Designing a minibinder against a Stutzerimonas nitrititolerans protein

The target is a beta-lactamase hydrolase domain-containing protein from Stutzerimonas nitrititolerans, possibly just one domain of it.

Target sequence: MDIPIVRHDDAFATTGQLCLHDLDRVVAAGFRSILCNRPDGEGGAEQPGSEALSVRAEQLGLAFAYLPIPSVDVGEDEVRAFARVLELLPKPVLAFCRTGRRSSRLHERYLADFTSYAAPRVQESAC

Starting binder, 64 residues: QEEEEAREEFRRMLRRLLRRMRRRGPVEYREEENGYIIRLENEDYEYPLFYSGNIYYFVMIRRQ

Structure prediction before any mutation:
């Protein structure tokens, strides 16, 4: 894996912009889902489109989500959408934007806003 | 205004997704409160498409 991955917990990690050829390695690293937080078009023609990434993810058996976040100043609507996306996506999830910073901020806000006790995203037997 | 722009972007995404999926086979869908769940008839995947305020998003997940 050429791009550094920051693991936040057992269910969630972040990285910078993924390209189509990176997705084979994402699978090999054990991720089940990719979350694209980078708005299409932001990096111009060199940025892989979310649709092309989703097609490749499907070919590899990965789940995929596109939730564009234009800045690190994330609002309540973005955090609620993120929570919904995490509910749907199989874990572990690898999220990305240009550098990973927006994706990390989303997760930080999500933990603060939607979990009073840092509740895990992993299903636990205690239920 | 921003909400209308986001809704137009959502509609464009939906049209592109449906066009792609219809090339692969018959499409089923179920309308939800603020979106759709779209599925190819004989495929393992579902495509939830939703919006919330100015935010739209889609998900592609394997049906269990």
């Amino acid at each position: 894996m050429d791009i550094p991955i920051v693991r936040h917990d057992d269910a969630f990690a972040t990285t910078g912009q993924l390209c189509l050829h990176d997705l084979d390695r994402v699978v090999a690293a054990g991720f089940r889902s990719i979350l694209c937080n980078r708005p299409d078009g932001e990096g111009g023609a060199e940025q892989p489109g979310s649709e092309a990434l989703s097609v490749r993810a499907e070919q590899l058996g990965l789940a995929f989500a596109y939730l564009p976040i234009p800045s690190v100043d994330v609002g309540e609507d973005e955090v609620r959408a993120f929570a919904r996306v995490l509910e749907l996506l199989p874990k572990p999830v690898l999220a990305f934007c240009r550098t990973g910073r927006r994706s990390s901020r989303l997760h930080e806000r999500y933990l603060a806003d939607f979990t009073s006790y840092a509740a895990p995203r992993v299903q636990e037997s205690a239920c | 205004q921003e909400e209308e722009e986001a809704r137009e972007e959502f509609r464009r995404m939906l049209r592109r997704l449906l066009r792609r999926m219809r090339r692969r086979g018959p499409v089923e869908y179920r309308e939800e409160e603020n979106g759709y769940i779209i599925r190819l008839e004989n495929e393992d995947y579902e495509y939830p498409l939703f919006y919330s305020g100015n935010i739209y998003y889609f998900v592609m997940i394997r049906r269990q």

The site is a target strand, Ala63 to Leu67, flanked by one helix carrying Glu51, Ser54 and Glu58 and another running from Asp77 to Leu88. The starting binder lays its fourth strand alongside the target strand, with backbone hydrogen bonds from its Phe58 and Met60 to the target's Tyr66 and Phe64. Arginines on the binder's first helix face the glutamates.

Every structure and effect described here comes from a computed prediction of the interface, and none is measured. Each variant carries substitutions in the best binder so far, called the incumbent, and is compared with it.

1. With alanine in place of Tyr56, the binder is predicted to bind tighter. The tyrosine, on the fourth strand, rests against the target's Tyr66, whereas alanine only grazes the target's Pro68. The binder's Phe50 also gains contact with the target's Arg84. The large ring appears dispensable, and removing it may let the binder settle better. This variant becomes the incumbent.

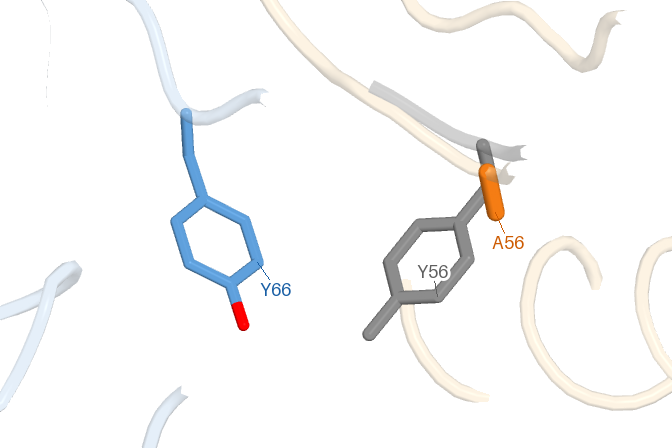
Alanine in place of Tyr56 near the target's Tyr66, with the old side chain gray, the new one orange and target residues blue. Dashes in these pictures mark polar contacts in a single prediction; the discussion ignores those that don't recur across predictions.

2. If arginine in place of Tyr47 and tryptophan in place of Val59 are tested together, the variant should come out far behind the incumbent. Tyr47, on the third strand, hydrogen bonds to the target's Glu58, and Val59 sits against the target's Ala65 and Leu88. The variant cannot be placed reliably on the target. Tryptophan may be too bulky for the valine's space, though the arginine could also be responsible. The incumbent stays.

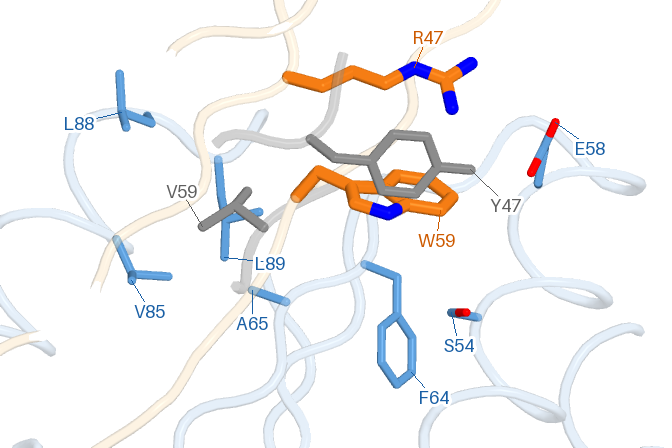
Arginine in place of Tyr47 and tryptophan in place of Val59, with the target's Glu58, Ala65, Val85 and Leu88.

3. Asparagine in place of Ala56, together with leucine in place of Met60, greatly boosts predicted affinity. Asparagine only brushes the target's Tyr66 and Pro68. Leucine keeps the backbone bond to Phe64 and lies against Glu58 and Phe64, giving up methionine's contacts with Ala57 and Ala63. Elsewhere, the binder's Ser52 bonds to the backbone of the target's Asp77, and its Ile61 reaches the target's Leu88. Better seating of the sheet may explain the gain, but neither substitution can be credited alone. Both are carried forward.

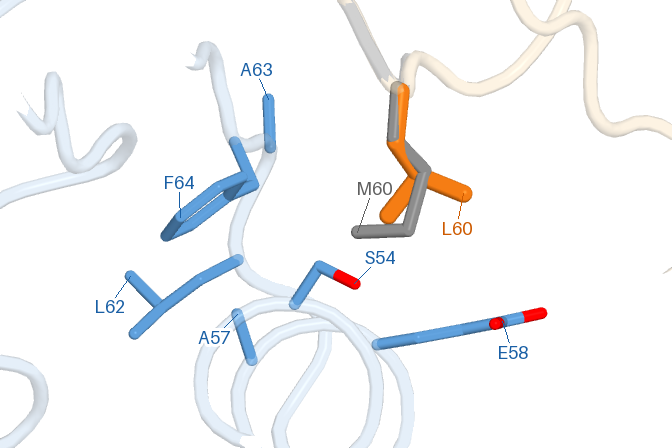
Leucine in place of Met60, with the target's Ala57, Glu58, Ala63 and Phe64.

4. Lysine in place of Arg20, with aspartate in place of Pro48, is expected to be very detrimental to binding. On the binder's helix, arginine's hydrogen bond to the target's Ser54 gives way to a lysine salt bridge with Glu51. Aspartate, like proline, is only marginally near the target's Leu88, but brings a charge toward that nonpolar side chain. The binder's Tyr47 and Ser52 also lose their hydrogen bonds to the target, suggesting a wider disturbance. Neither substitution is kept.

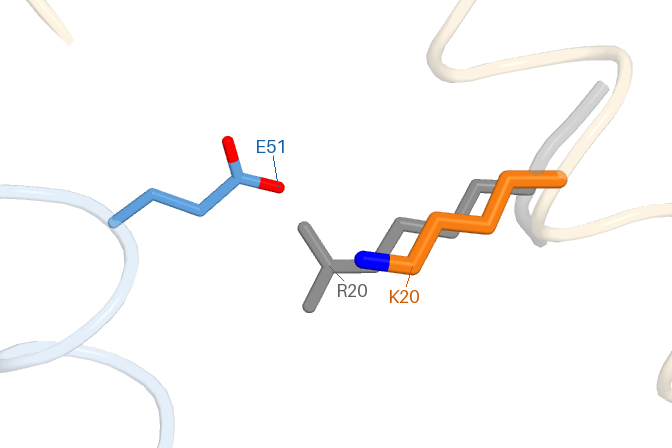
Lysine in place of Arg20 near the target's Glu51, with the old binder laid onto the new pose.

5. Carrying leucine in place of Tyr47, valine in place of Pro48 and tryptophan in place of Phe50, the binder is predicted to be improved in binding. Along the third strand, leucine drops the tyrosine's bond to the target's Glu58, valine makes fuller contact with Leu88, and tryptophan covers Leu88 as well as Arg84. The binder's Arg20 also draws closer to the target's Ser54 and Val55. Added nonpolar contact plausibly outweighs the lost bond, and this variant becomes the incumbent.

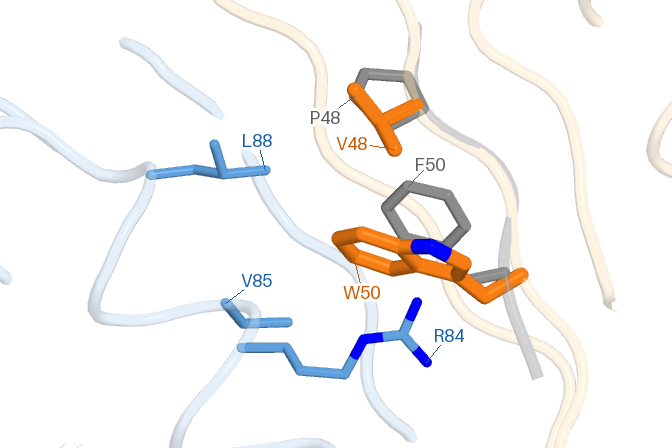
Valine in place of Pro48 and tryptophan in place of Phe50, with the target's Arg84, Val85 and Leu88.

6. With aspartate in place of Ser52 and asparagine in place of Ile55, the binder is predicted to bind much more loosely. Serine lies at the fringe of the target's Asp77, and isoleucine leans on Asp77 and Glu78. Neither replacement holds a lasting contact. Aspartate may be repelled by this acidic patch, while asparagine lacks isoleucine's nonpolar surface. The incumbent stands.

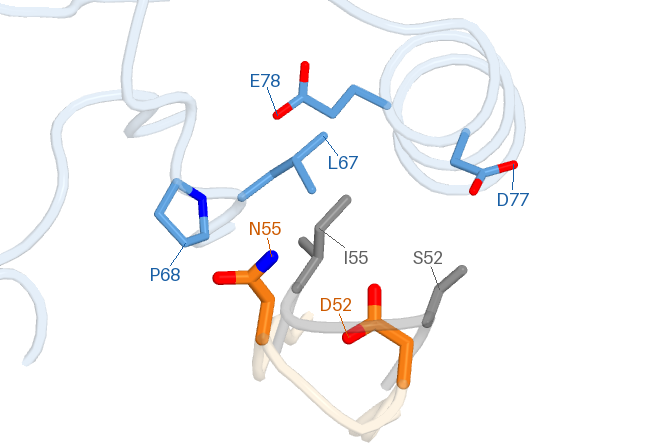
Aspartate in place of Ser52 and asparagine in place of Ile55, with the target's Pro68, Asp77 and Glu78.

7. If leucine in place of Phe58 and proline in place of Leu60 are tested, the variant should fall far behind the incumbent. These positions pair the binder's backbone with the target strand, and the phenylalanine ring also lies against the target's Phe64 and Tyr66. No dependable complex emerges. Proline has no amide hydrogen to donate and probably disrupts the pairing, while losing the ring may add to the damage. Both are discarded.

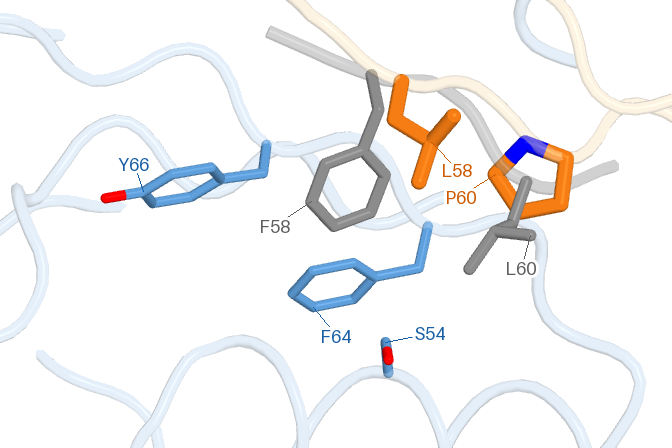
Leucine in place of Phe58 and proline in place of Leu60, with the target's Ser54, Phe64 and Tyr66.

8. Leucine in place of Arg20, combined with arginine in place of Val59, severely compromises predicted affinity. In the incumbent, Arg20 hydrogen bonds to the target's Ser54 and forms a salt bridge with Glu58, while Val59 nestles among Ala65, Val85 and Leu88. The variant's position is too uncertain to read contacts from. Leucine cannot make those polar bonds, and arginine would put a charge in a greasy recess, so either could explain the result. The incumbent is retained.

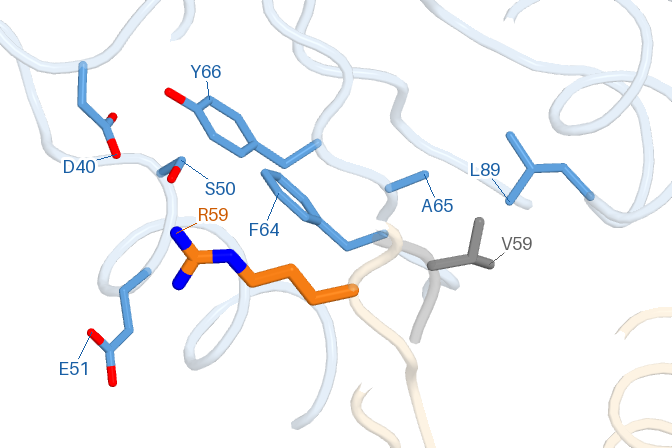
Arginine in place of Val59, with the target's Phe64, Ala65, Tyr66 and Leu89.

9. Phenylalanine in place of Tyr45 is predicted to be neutral for binding. Either ring, on the third strand, rests against the target's Glu58, so the hydroxyl seems to add little. The binder's Arg20 loses some packing with the target's Ser54 at no evident cost. The incumbent keeps its tyrosine.

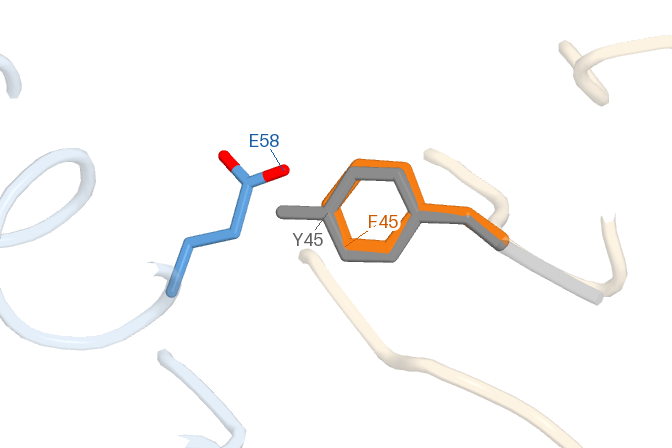
Phenylalanine in place of Tyr45 beside the target's Glu58.

10. Carrying methionine in place of Tyr57 and isoleucine in place of Val59, the binder is expected to be about unchanged in binding. Methionine keeps the contact with the target's Leu67 but loses Ala81, Val85 and a hydrogen bond to Arg84. Isoleucine meets the same nonpolar residues as valine. New contacts, including the binder's Trp50 against the target's Val85, may offset the losses. The pair is not adopted.

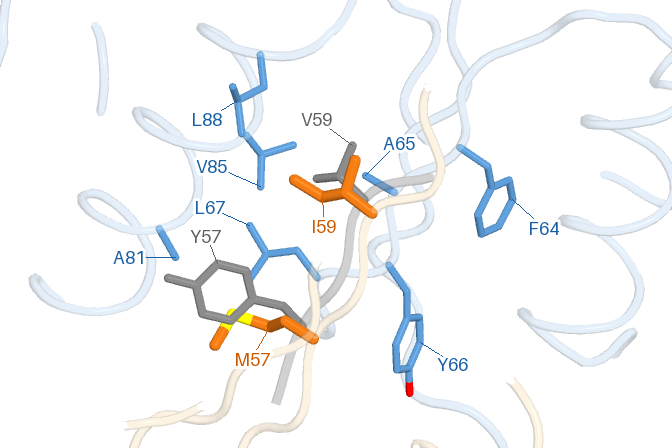
Methionine in place of Tyr57 and isoleucine in place of Val59, with the target's Ala65, Leu67, Ala81, Val85 and Leu88.

11. With tyrosine in place of Arg16 and glutamine in place of Arg24, the binder is predicted to bind more loosely. These helix arginines form salt bridges with the target's Glu51 and Glu58, respectively. Tyrosine merely lies against Glu51, and glutamine offers Glu58 an uncharged hydrogen bond. Contact persists, so the loss of complementary charge is the probable cost. The arginines stay.

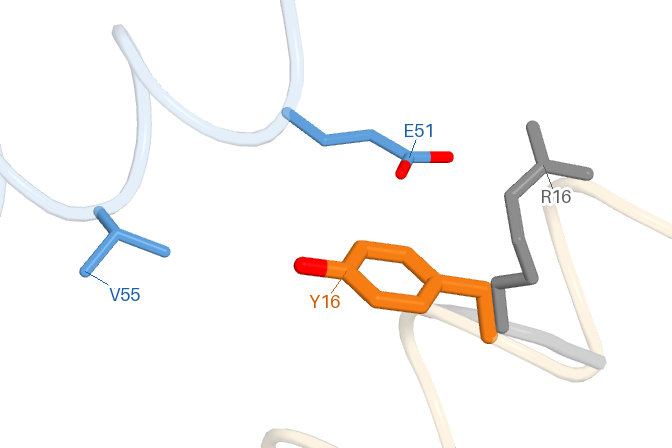
Tyrosine in place of Arg16, with the target's Glu51 and Val55.

12. If proline in place of Arg24, leucine in place of Tyr45 and glutamate in place of Tyr57 are tested, the variant should finish behind the incumbent by a large margin. Arg24 and Tyr45 both engage the target's Glu58, while Tyr57 covers Leu67, Ala81 and Val85. The modelling finds no trustworthy arrangement. Proline may distort the helix and glutamate would charge a nonpolar patch, but the effects cannot be separated. None is kept.

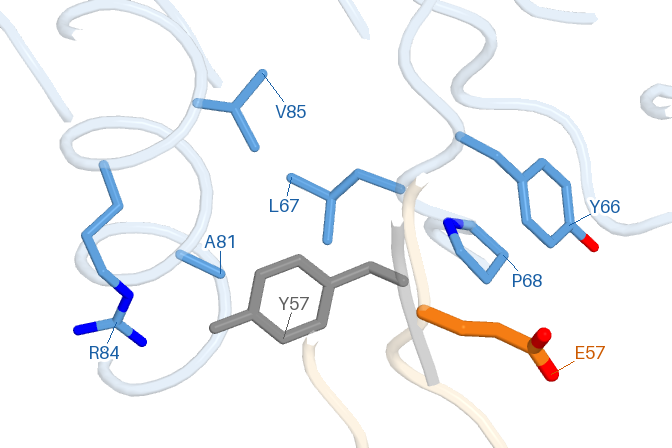
Glutamate in place of Tyr57, with the target's Leu67, Ala81, Arg84 and Val85.

13. Tyrosine in place of Met13, glutamine in place of Arg20 and glutamine in place of Tyr57 together sharply reduce predicted affinity. The original residues meet the target's Tyr66, its Ser54 and Glu58, and its patch around Leu67, respectively. The variant's placement is unreliable. As in variant 12, a polar side chain at position 57 accompanies a large drop, though the other substitutions could contribute. The incumbent remains.

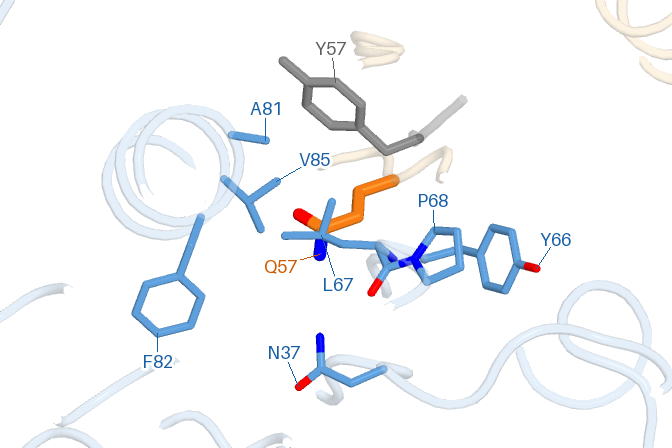
Glutamine in place of Tyr57, with the target's Leu67, Ala81 and Val85 and the variant laid onto the earlier design's pose.

14. Isoleucine in place of Leu17, with phenylalanine in place of Tyr45, is expected to be detrimental to binding. Leu17 has no consistent target contact, isoleucine just skims the target's Glu51, and the ring at 45 still meets Glu58. However, the binder's Arg20 loses its Glu58 salt bridge and its bond to the Ser54 backbone. Since phenylalanine alone is neutral in variant 9, suspicion falls on isoleucine, whose branching near the backbone may shift the helix. The pair is dropped.

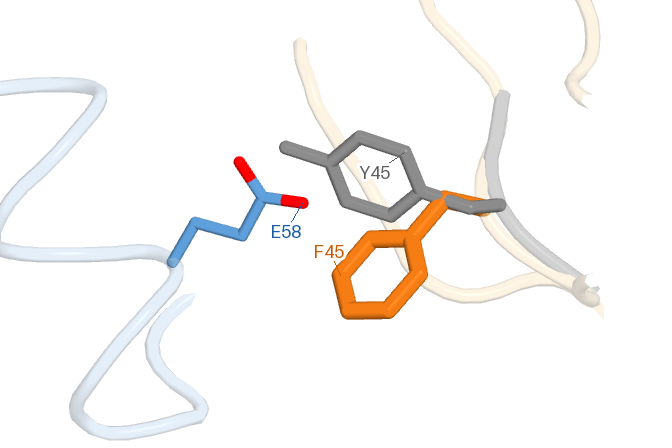
Phenylalanine in place of Tyr45 next to the target's Glu58.

15. Carrying methionine in place of Trp50 and arginine in place of Ile61, the binder is predicted to be improved in binding. Methionine gives up tryptophan's contacts with the target's Arg84 and Leu88. At the end of the fourth strand, arginine trades isoleucine's contact with Ala63 for packing against Leu88 and a hydrogen bond to its backbone, which suits the free carbonyls at a helix end. The binder's Ser52 regains its bond to the target's Asp77, and its Tyr57 settles against the target's Arg84. Either substitution may drive the gain, and both enter the incumbent.

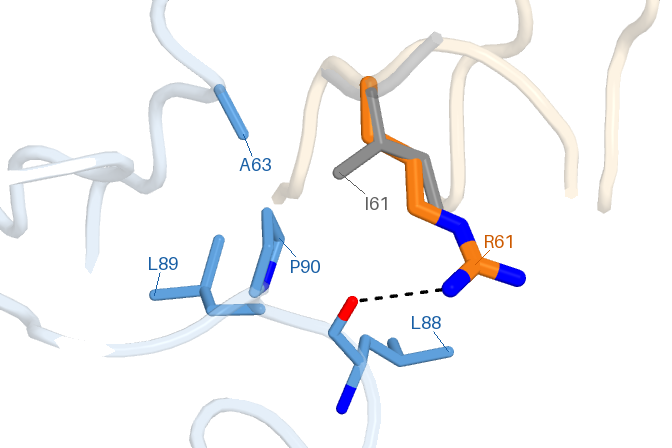
Arginine in place of Ile61, with the target's Ala63, Leu88, Leu89 and Pro90.

16. With aspartate in place of Ser52, phenylalanine in place of Tyr57 and tyrosine in place of Phe58, the binder is expected to bind far more loosely. Aspartate exchanges serine's contacts with the target's Asp77 backbone and Ala81 for a salt bridge with Arg80. Both rings keep their partners, although the binder's Val59 loses the target's Val85. These changes hardly explain so large a drop. Aspartate at 52 is a suspect, shared with variant 6, but is never tested alone. The incumbent holds.

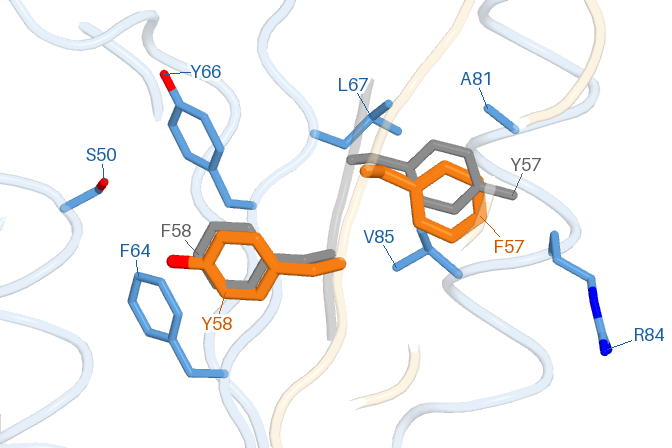
Phenylalanine in place of Tyr57 and tyrosine in place of Phe58, with the target's Phe64, Tyr66, Leu67, Arg84 and Val85.

The best design overall is variant 15, with a confidently modelled interface and far better predicted binding than the start. It carries Leu47, Val48, Met50, Asn56, Leu60 and Arg61.

Final binder: QEEEEAREEFRRMLRRLLRRMRRRGPVEYREEENGYIIRLENEDYELVLMYSGNINYFVLRRRQ

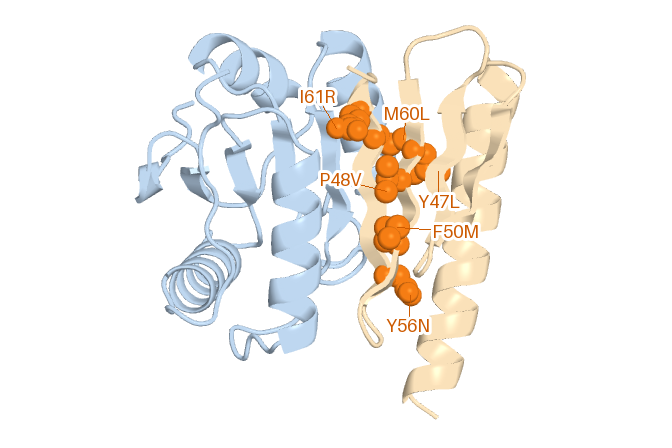
The final complex, with the target pale blue, the binder pale orange and side chains that differ from the start as orange spheres.

The predictions favor a binder that pairs with the target's strand through backbone bonds at binder positions 58 and 60, held best here by phenylalanine and leucine. Beside them, the target's Leu67, Ala81, Val85 and Leu88 suit largely nonpolar side chains: tyrosine at 57, with methionine apparently tolerated, and valine or isoleucine at 59. Position 56 does better without its large ring.

Around this core, they favor arginines at binder positions 16, 20 and 24 facing the target's Glu51, Ser54 and Glu58, an aromatic ring at 45, and leucine at 17. The best design also has valine at 48 and arginine at 61 against the target's Leu88, and serine at 52 and isoleucine at 55 against its Asp77.

The predictions disfavor proline in the pairing strand, very bulky or charged residues at 59, glutamate or glutamine at 57, aspartate at 52, and loss of the helix arginines. These warnings all come from combined substitutions, so each remains an inference.